# A minibinder against a DUF4440 domain-containing protein

The target was a DUF4440 domain-containing protein from Hyphomicrobiales.

Target sequence: MRYFLASFCFIALVIGAGEPAGAQTAQASIEANNADFVDKFAAKDAKGLAQHYTEDAVAFPPNENRVAGRESVQKMWQSWIDAGLTDLTLKAAQVEESGNLAYEEGTYSIKIPGKDGKTSEEIGKYIVVWKKGDDGEWRLHRDIWNTNPAK

Starting binder: MFKELKDEGLDLLEELEKKGKLKKSHFGYYQFALYPAFAEDNAERILNFLKGLVEKFVDEEKREELYKKIEESKEKGDALEFIEYFRDFLKSE

A model of the two together, with the target as the first chain:
Amino acid sequence: MRYFLASFCFIALVIGAGEPAGAQTAQASIEANNADFVDKFAAKDAKGLAQHYTEDAVAFPPNENRVAGRESVQKMWQSWIDAGLTDLTLKAAQVEESGNLAYEEGTYSIKIPGKDGKTSEEIGKYIVVWKKGDDGEWRLHRDIWNTNPAK
Amino acid sequence: MFKELKDEGLDLLEELEKKGKLKKSHFGYYQFALYPAFAEDNAERILNFLKGLVEKFVDEEKREELYKKIEESKEKGDALEFIEYFRDFLKSE
Repeated sequence: MRYFLASFCFIALVIGAGEPAGAQTAQASIEANNADFVDKFAAKDAKGLAQHYTEDAVAFPPNENRVAGRESVQKMWQSWIDAGLTDLTLKAAQVEESGNLAYEEGTYSIKIPGKDGKTSEEIGKYIVVWKKGDDGEWRLHRDIWNTNPAK
Repeated sequence: MFKELKDEGLDLLEELEKKGKLKKSHFGYYQFALYPAFAEDNAERILNFLKGLVEKFVDEEKREELYKKIEESKEKGDALEFIEYFRDFLKSE
């Protein structure tokens, strides 16, 4: 008696075939860590950023010497905060886990200050080796990135 | 001091672009290394990085003048002095 055309509004996402329900994947944990990392950067919280790293982590920034240890990684992030970099985004593209290690491929964007209050957007890509500590927390252990060419 | 270093450093990158030595699309490679060093106001770190730019973008026979100026600026702890010197050098080319 009452037929109306179906709405186009929804295709339900189906959980991928073969994944167990209820277990948090390394990818899900890493995505949650990346979201908090972005929040800490927006809050200008370099100490909070550094807590996402292992104590003996190493970062490999573009055109710079490696940065070894959580304290030095904190200073690196503080320097970018102080330089006025803003609007960090992180997007994990792929995560592969093996025991207490995982690697993440991803893309980032960040805004770099220019003159007269203007900014430019830098887009790049990264690989992070994550390590699961004895406390069960995944942390950044090796962190390398570089910029894409600007448009 | 950061704003002055950042503004003069950007002018330096723009001069390299104007001379056809650097594309604007590649500024990020240099800014990621320079801006933290500027924010730290670490003259030795800044000048060591700028020496790398001299090696990359300046013809070998002209580098010695710039190397001497880098060492003078390191002794003074004055990276801004060298940034201005290098910009003027590039303009005279």

All structures and binding changes described here were predicted by computer, not measured in the laboratory.

## Along the binder's second helix

The first step, S25D/Y30Q/A39F/F49Y, was a predicted setback for binding relative to the parent sequence, here the starting design. Binder Ser25 had hydrogen-bonded backbone to backbone with target Ala150, Tyr30 and Phe49 had bordered target Asn63, and Ala39 had rested against target Asp82 and Ala83. Phenylalanine may have crowded that last site, but the variant could not be placed reliably, so its contacts were unknown.

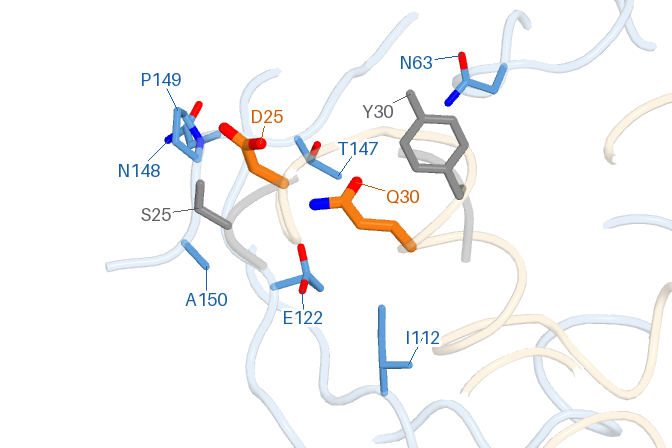
S25D/Y30Q overlaid on the earlier pose near target Asn63 and Ala150, with old side chains gray, new ones orange and target residues blue. Each close-up shows one of several predicted models, with close polar atoms joined by dashes; the text counts only contacts that most of the models share.

The F2N/D7E/F32V/A39W variant was predicted to bind less avidly than the parent sequence. Binder Phe2 had touched target Ala83, Asp7 had adjoined target Lys115, and Phe32 had lain against target Pro62, Trp80 and Thr147. No dependable pose emerged; lost nonpolar surface at positions 2 and 32, or added bulk at 39, could explain this.

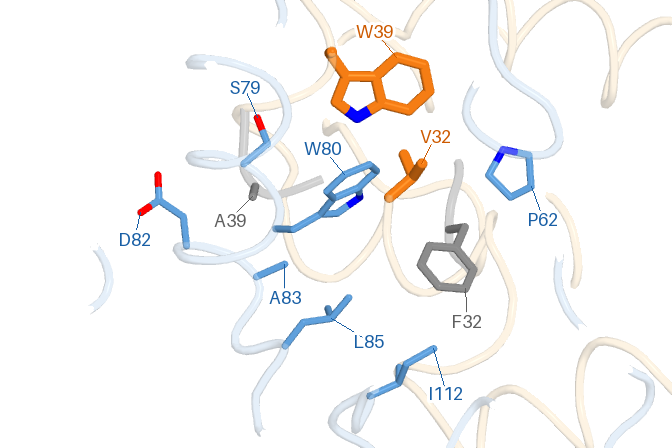
F32V/A39W overlaid on the earlier pose near target Trp80 and Ala83.

G9F/S25D/P36G appeared detrimental to predicted binding. Binder Gly9 had made no lasting target contact, whereas Pro36 had leaned on target Trp80. Glycine removed that ring and aspartate put a charge near target Ala150, but with the pose uncertain, contacts could not explain the result.

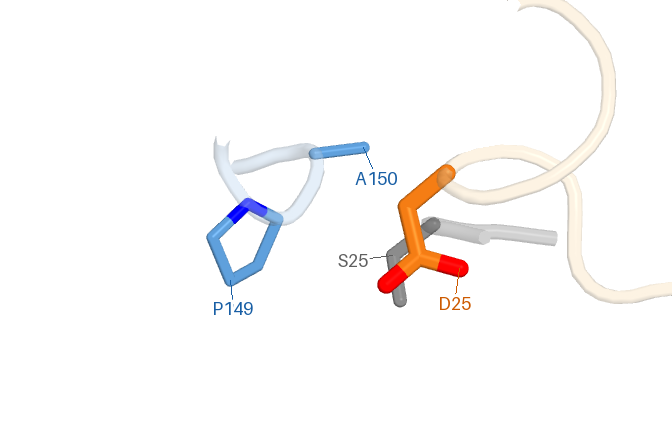
S25D beside target Pro149 and Ala150.

## Binder position 32 and the target's Trp80

In terms of predicted binding, S25D/F32I/F38L was neither a gain nor a loss. Binder Ile32 kept the backbone hydrogen bond to target Trp80 and exchanged Pro62 and Thr147 for Leu85, Ile112 and Glu122, a largely nonpolar setting suited to an aliphatic side chain. Binder Asp25 touched only target Ala150, and position 38 stayed off the interface. The salt bridge from binder Arg45 to target Glu64 disappeared, so gains and losses may have cancelled. The parent sequence was retained.

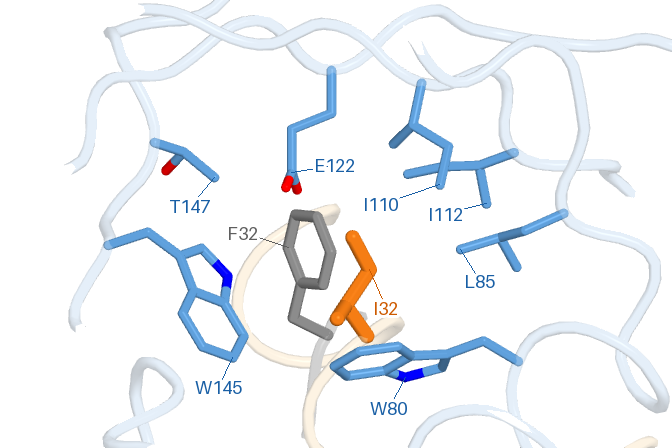
F32I among target Trp80, Leu85, Ile112 and Glu122.

The L10I/Y29L/F32Y variant was expected to bind more weakly than the parent sequence. Binder Leu10 had supported target Lys115, and Tyr29 had lain against target Asn63. Leucine offered that amide no side-chain hydrogen bond, while Tyr32 brought a hydroxyl to a greasy site. Either might have mattered, though the model found no convincing arrangement.

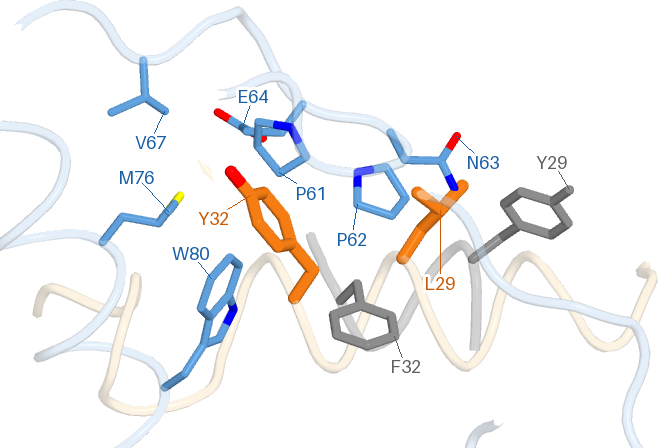
F32Y/Y29L overlaid on the earlier pose near target Pro62, Asn63 and Trp80.

Q31M/F32R/P36A/A39S also appeared harmful to predicted binding. Binder Gln31 had met target Ile112, while positions 32, 36 and 39 had lined the target helix carrying Trp80 and Ala83. Burying arginine's charge there would plausibly be costly, but the complex was too uncertain to show it.

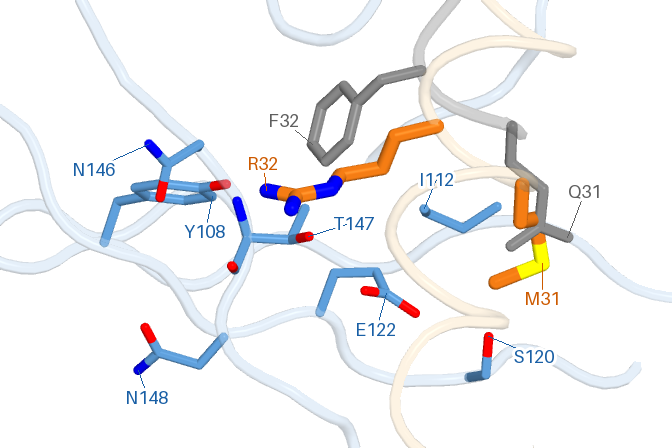
F32R/Q31M overlaid on the earlier pose near target Ile112, Glu122 and Thr147.

For predicted binding, D7E/F32W/R45L ranked below the parent sequence. Leucine could not reproduce binder Arg45's salt bridge to target Glu64, and tryptophan may have been too large beside target Trp80. No reliable pose distinguished these possibilities.

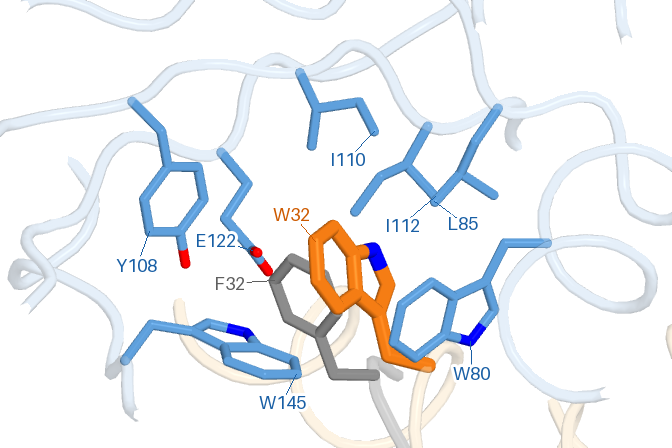
F32W near target Trp80, Leu85 and Ile112.

## The target's Ile112–Lys115 stretch

The D7E/D11H/Y35F variant was predicted to bind less tightly than the parent sequence. Binder Asp11 had formed a salt bridge with target Lys115, and Tyr35 had covered target Ile112 and Pro113. The changes removed Asp11's negative charge and Tyr35's hydroxyl, possible reasons that the binder's position became doubtful.

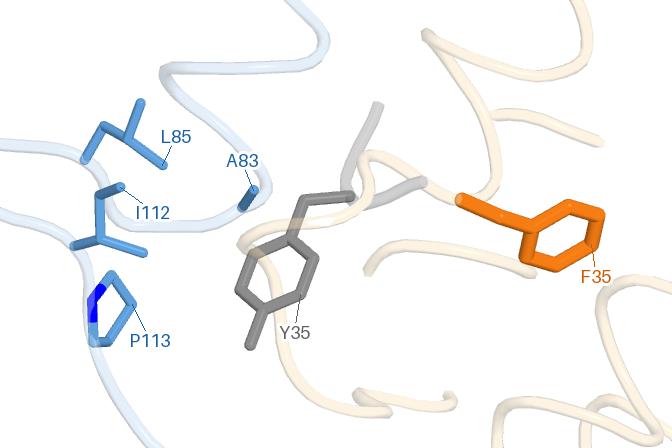
Y35F beside target Ile112 and Pro113.

K6I/D11W/S25V/Y35Q appeared unfavorable for modelled binding. Binder Lys6 had hydrogen-bonded to the backbone of target Gly114, which isoleucine's side chain cannot do. The charge facing target Lys115 and the ring over target Ile112 went too. No trustworthy pose remained, perhaps reflecting these combined losses.

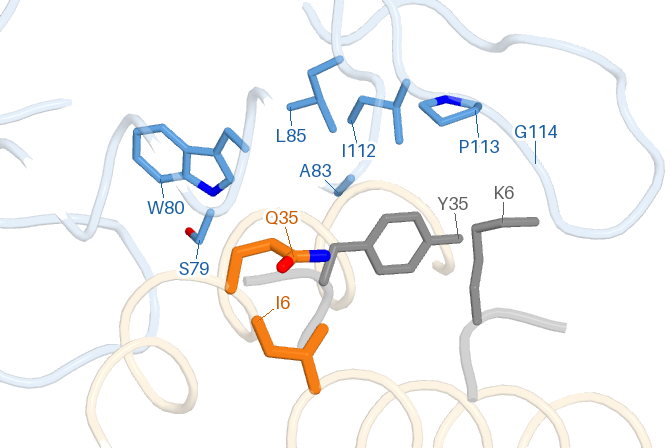
Y35Q/K6I near target Ile112, Pro113 and Gly114.

In binding terms, D7E/Y35M/R45N was a predicted decline from the parent sequence. Flexible methionine replaced the flat ring against target Pro113, and neutral asparagine replaced the partner of target Glu64. Both were plausible costs, although the new contacts were unresolved.

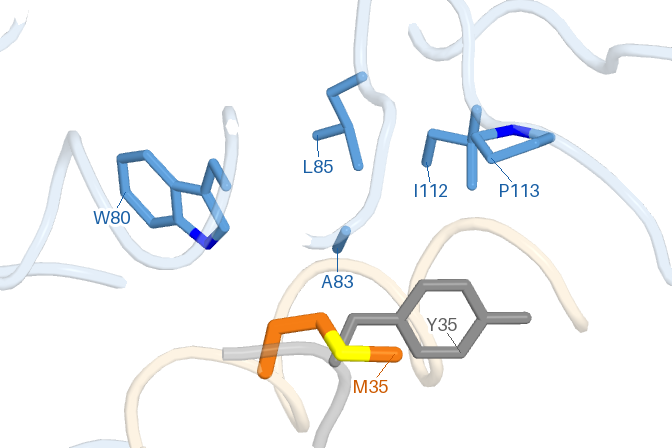
Y35M near target Trp80, Ile112 and Pro113.

The D7A/L10Y/Y35F variant was likewise expected to bind less avidly. Binder Asp7 and Leu10 had both flanked target Lys115; one lost its charge and the other grew bulkier. The model again could not place the binder. Every replacement of Tyr35 had accompanied a decline, though never as the sole change.

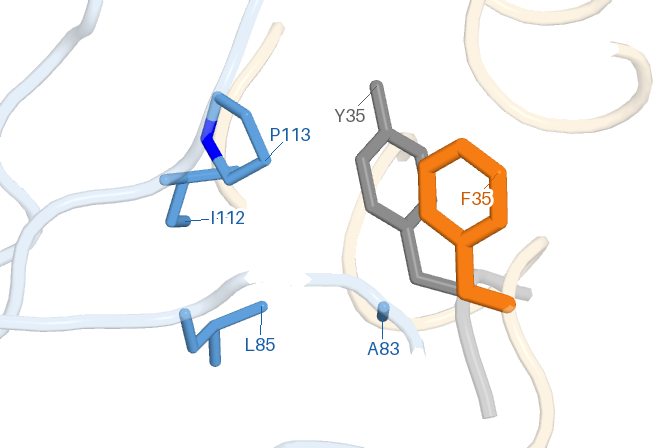
Y35F near target Ala83, Ile112 and Pro113.

## The target's Asn63 and Ala150 loops

L10F/S25N/Y29I/A39D appeared detrimental in the binding prediction, and the starting design remained the parent sequence. Binder Ala39 had adjoined target Asp82, so aspartate risked repulsion, while Ile29 set a branched hydrocarbon where tyrosine had met target Asn63. Without a credible pose, both explanations stayed tentative.

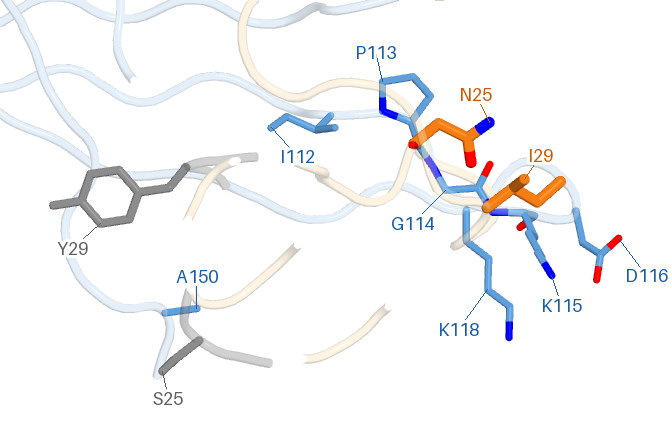
Y29I/S25N overlaid on the earlier pose, with target Ile112, Lys115 and Ala150.

In terms of predicted binding, H26D/Y29S/F32I/K56R was a large improvement, and it became the parent sequence. Binder Ser29 hydrogen-bonded to target Asn63, where tyrosine had merely rested, and touched Thr147. Binder Ile32 again nestled among target Trp80, Leu85, Ile112 and Glu122, while positions 26 and 56 had no steady target contact. Binder Glu14 gained a salt bridge to target Lys115, as Arg45 lost its bridge to target Glu64. F32I had earlier been part of a neutral variant, so a small polar residue at 29 may have complemented it, but no change was isolated.

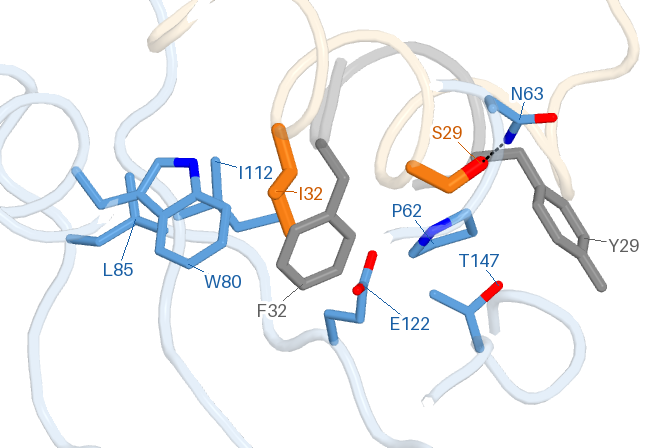
F32I/Y29S among target Asn63, Trp80, Leu85, Ile112 and Thr147.

The D11L/S29T/A39V/E40L variant was predicted to bind far less avidly than this new parent sequence, and was dropped. It removed binder Asp11's pairing with target Lys115 and added a methyl beside the hydrogen bond to target Asn63. Binder Ala39 and Glu40 had only grazed target Ser79 and Lys75, respectively. Lost charge or crowding could have been responsible, but no pose was secure.

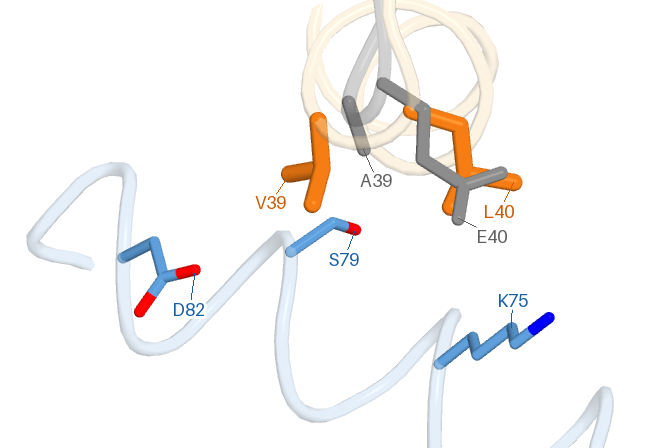
A39V/E40L overlaid on the earlier pose near target Lys75, Ser79 and Asp82.

G9F/S25D/P36G, now applied to the Ser29/Ile32 background, appeared strongly beneficial to predicted binding and was carried forward. Binder Asp25 reached target Pro149 as well as Ala150 and hydrogen-bonded to the latter's backbone. Binder Gly36 only brushed target Ser79 and Trp80, where proline had pressed against Met76 and Trp80, and Phe9 stayed off the interface. Binder Tyr35 left target Trp80 for Ile112 and a hydrogen bond to the Pro113 backbone. Removing proline may have let the helix settle differently. The same changes had lowered the prediction for the starting design, so their value depended on the surrounding sequence.

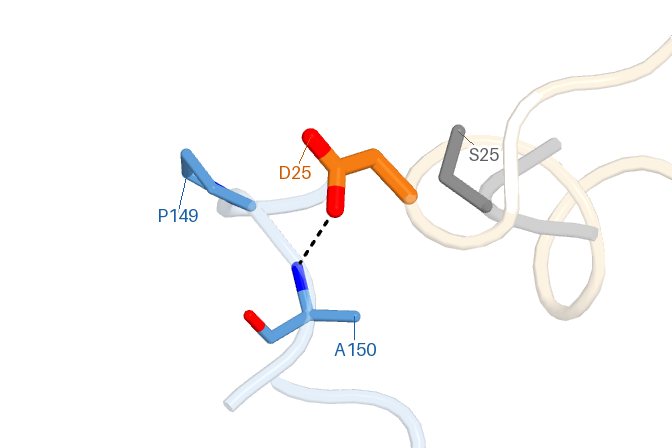
S25D against target Pro149 and Ala150.

For predicted binding, K24S/S29R/G36D/F49P was a large loss relative to the parent sequence. Binder Lys24 had touched target Ala150, and Ser29 had fitted against target Pro62 while hydrogen-bonding to Asn63. Arginine was probably too long there, Asp36 put a charge near target Trp80, and Pro49 may have disrupted the binder's third helix. No reliable complex was obtained.

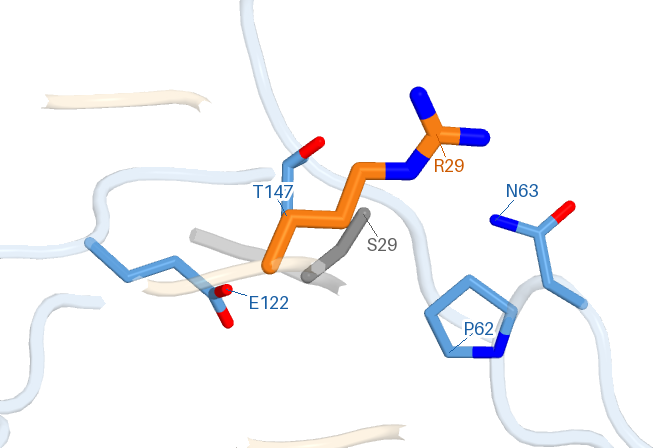
S29R near target Pro62, Asn63, Glu122 and Thr147.

## The interface as a whole

The best design combined H26D/Y29S/F32I/K56R with G9F/S25D/P36G. It had a confidently modelled interface and was predicted to bind far better than the starting design.

Final binder: MFKELKDEFLDLLEELEKKGKLKKDDFGSYQIALYGAFAEDNAERILNFLKGLVERFVDEEKREELYKKIEESKEKGDALEFIEYFRDFLKSE

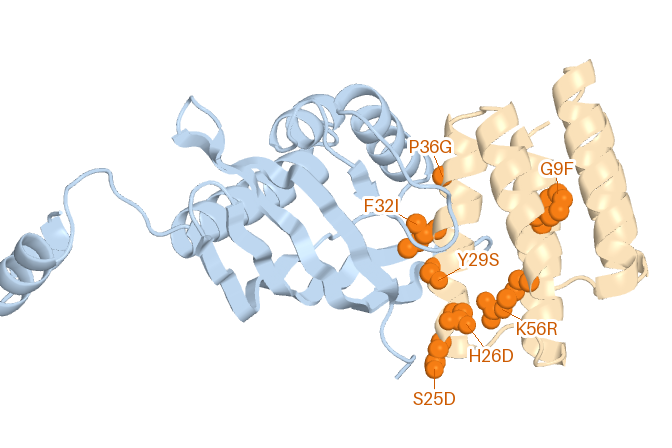
The final complex, with the target pale blue, the binder pale orange and side chains differing from the start as orange spheres.

The predictions favored a binder whose second helix carried most of the interface: isoleucine at 32 against target Trp80, Leu85 and Ile112; a small hydrogen-bonding serine at 29 for target Asn63; and tyrosine at 35 over target Ile112 and Pro113. Once Ser29 and Ile32 were present, they also favored Asp25 by target Ala150 and Gly36, introduced together with Phe9. Alanine at 39 sat against target Ser79 and Ala83. At the edges, binder Leu10 and acidic Asp11 held target Lys115, and basic Arg45 paired with target Glu64.

They disfavored variants with valine, tyrosine, tryptophan or arginine at 32, leucine, isoleucine, threonine or arginine at 29, anything larger than alanine at 39, or replacements of Asp11 or Tyr35. Because changes always came in groups, these preferences remained inferences about combinations rather than rules for single residues.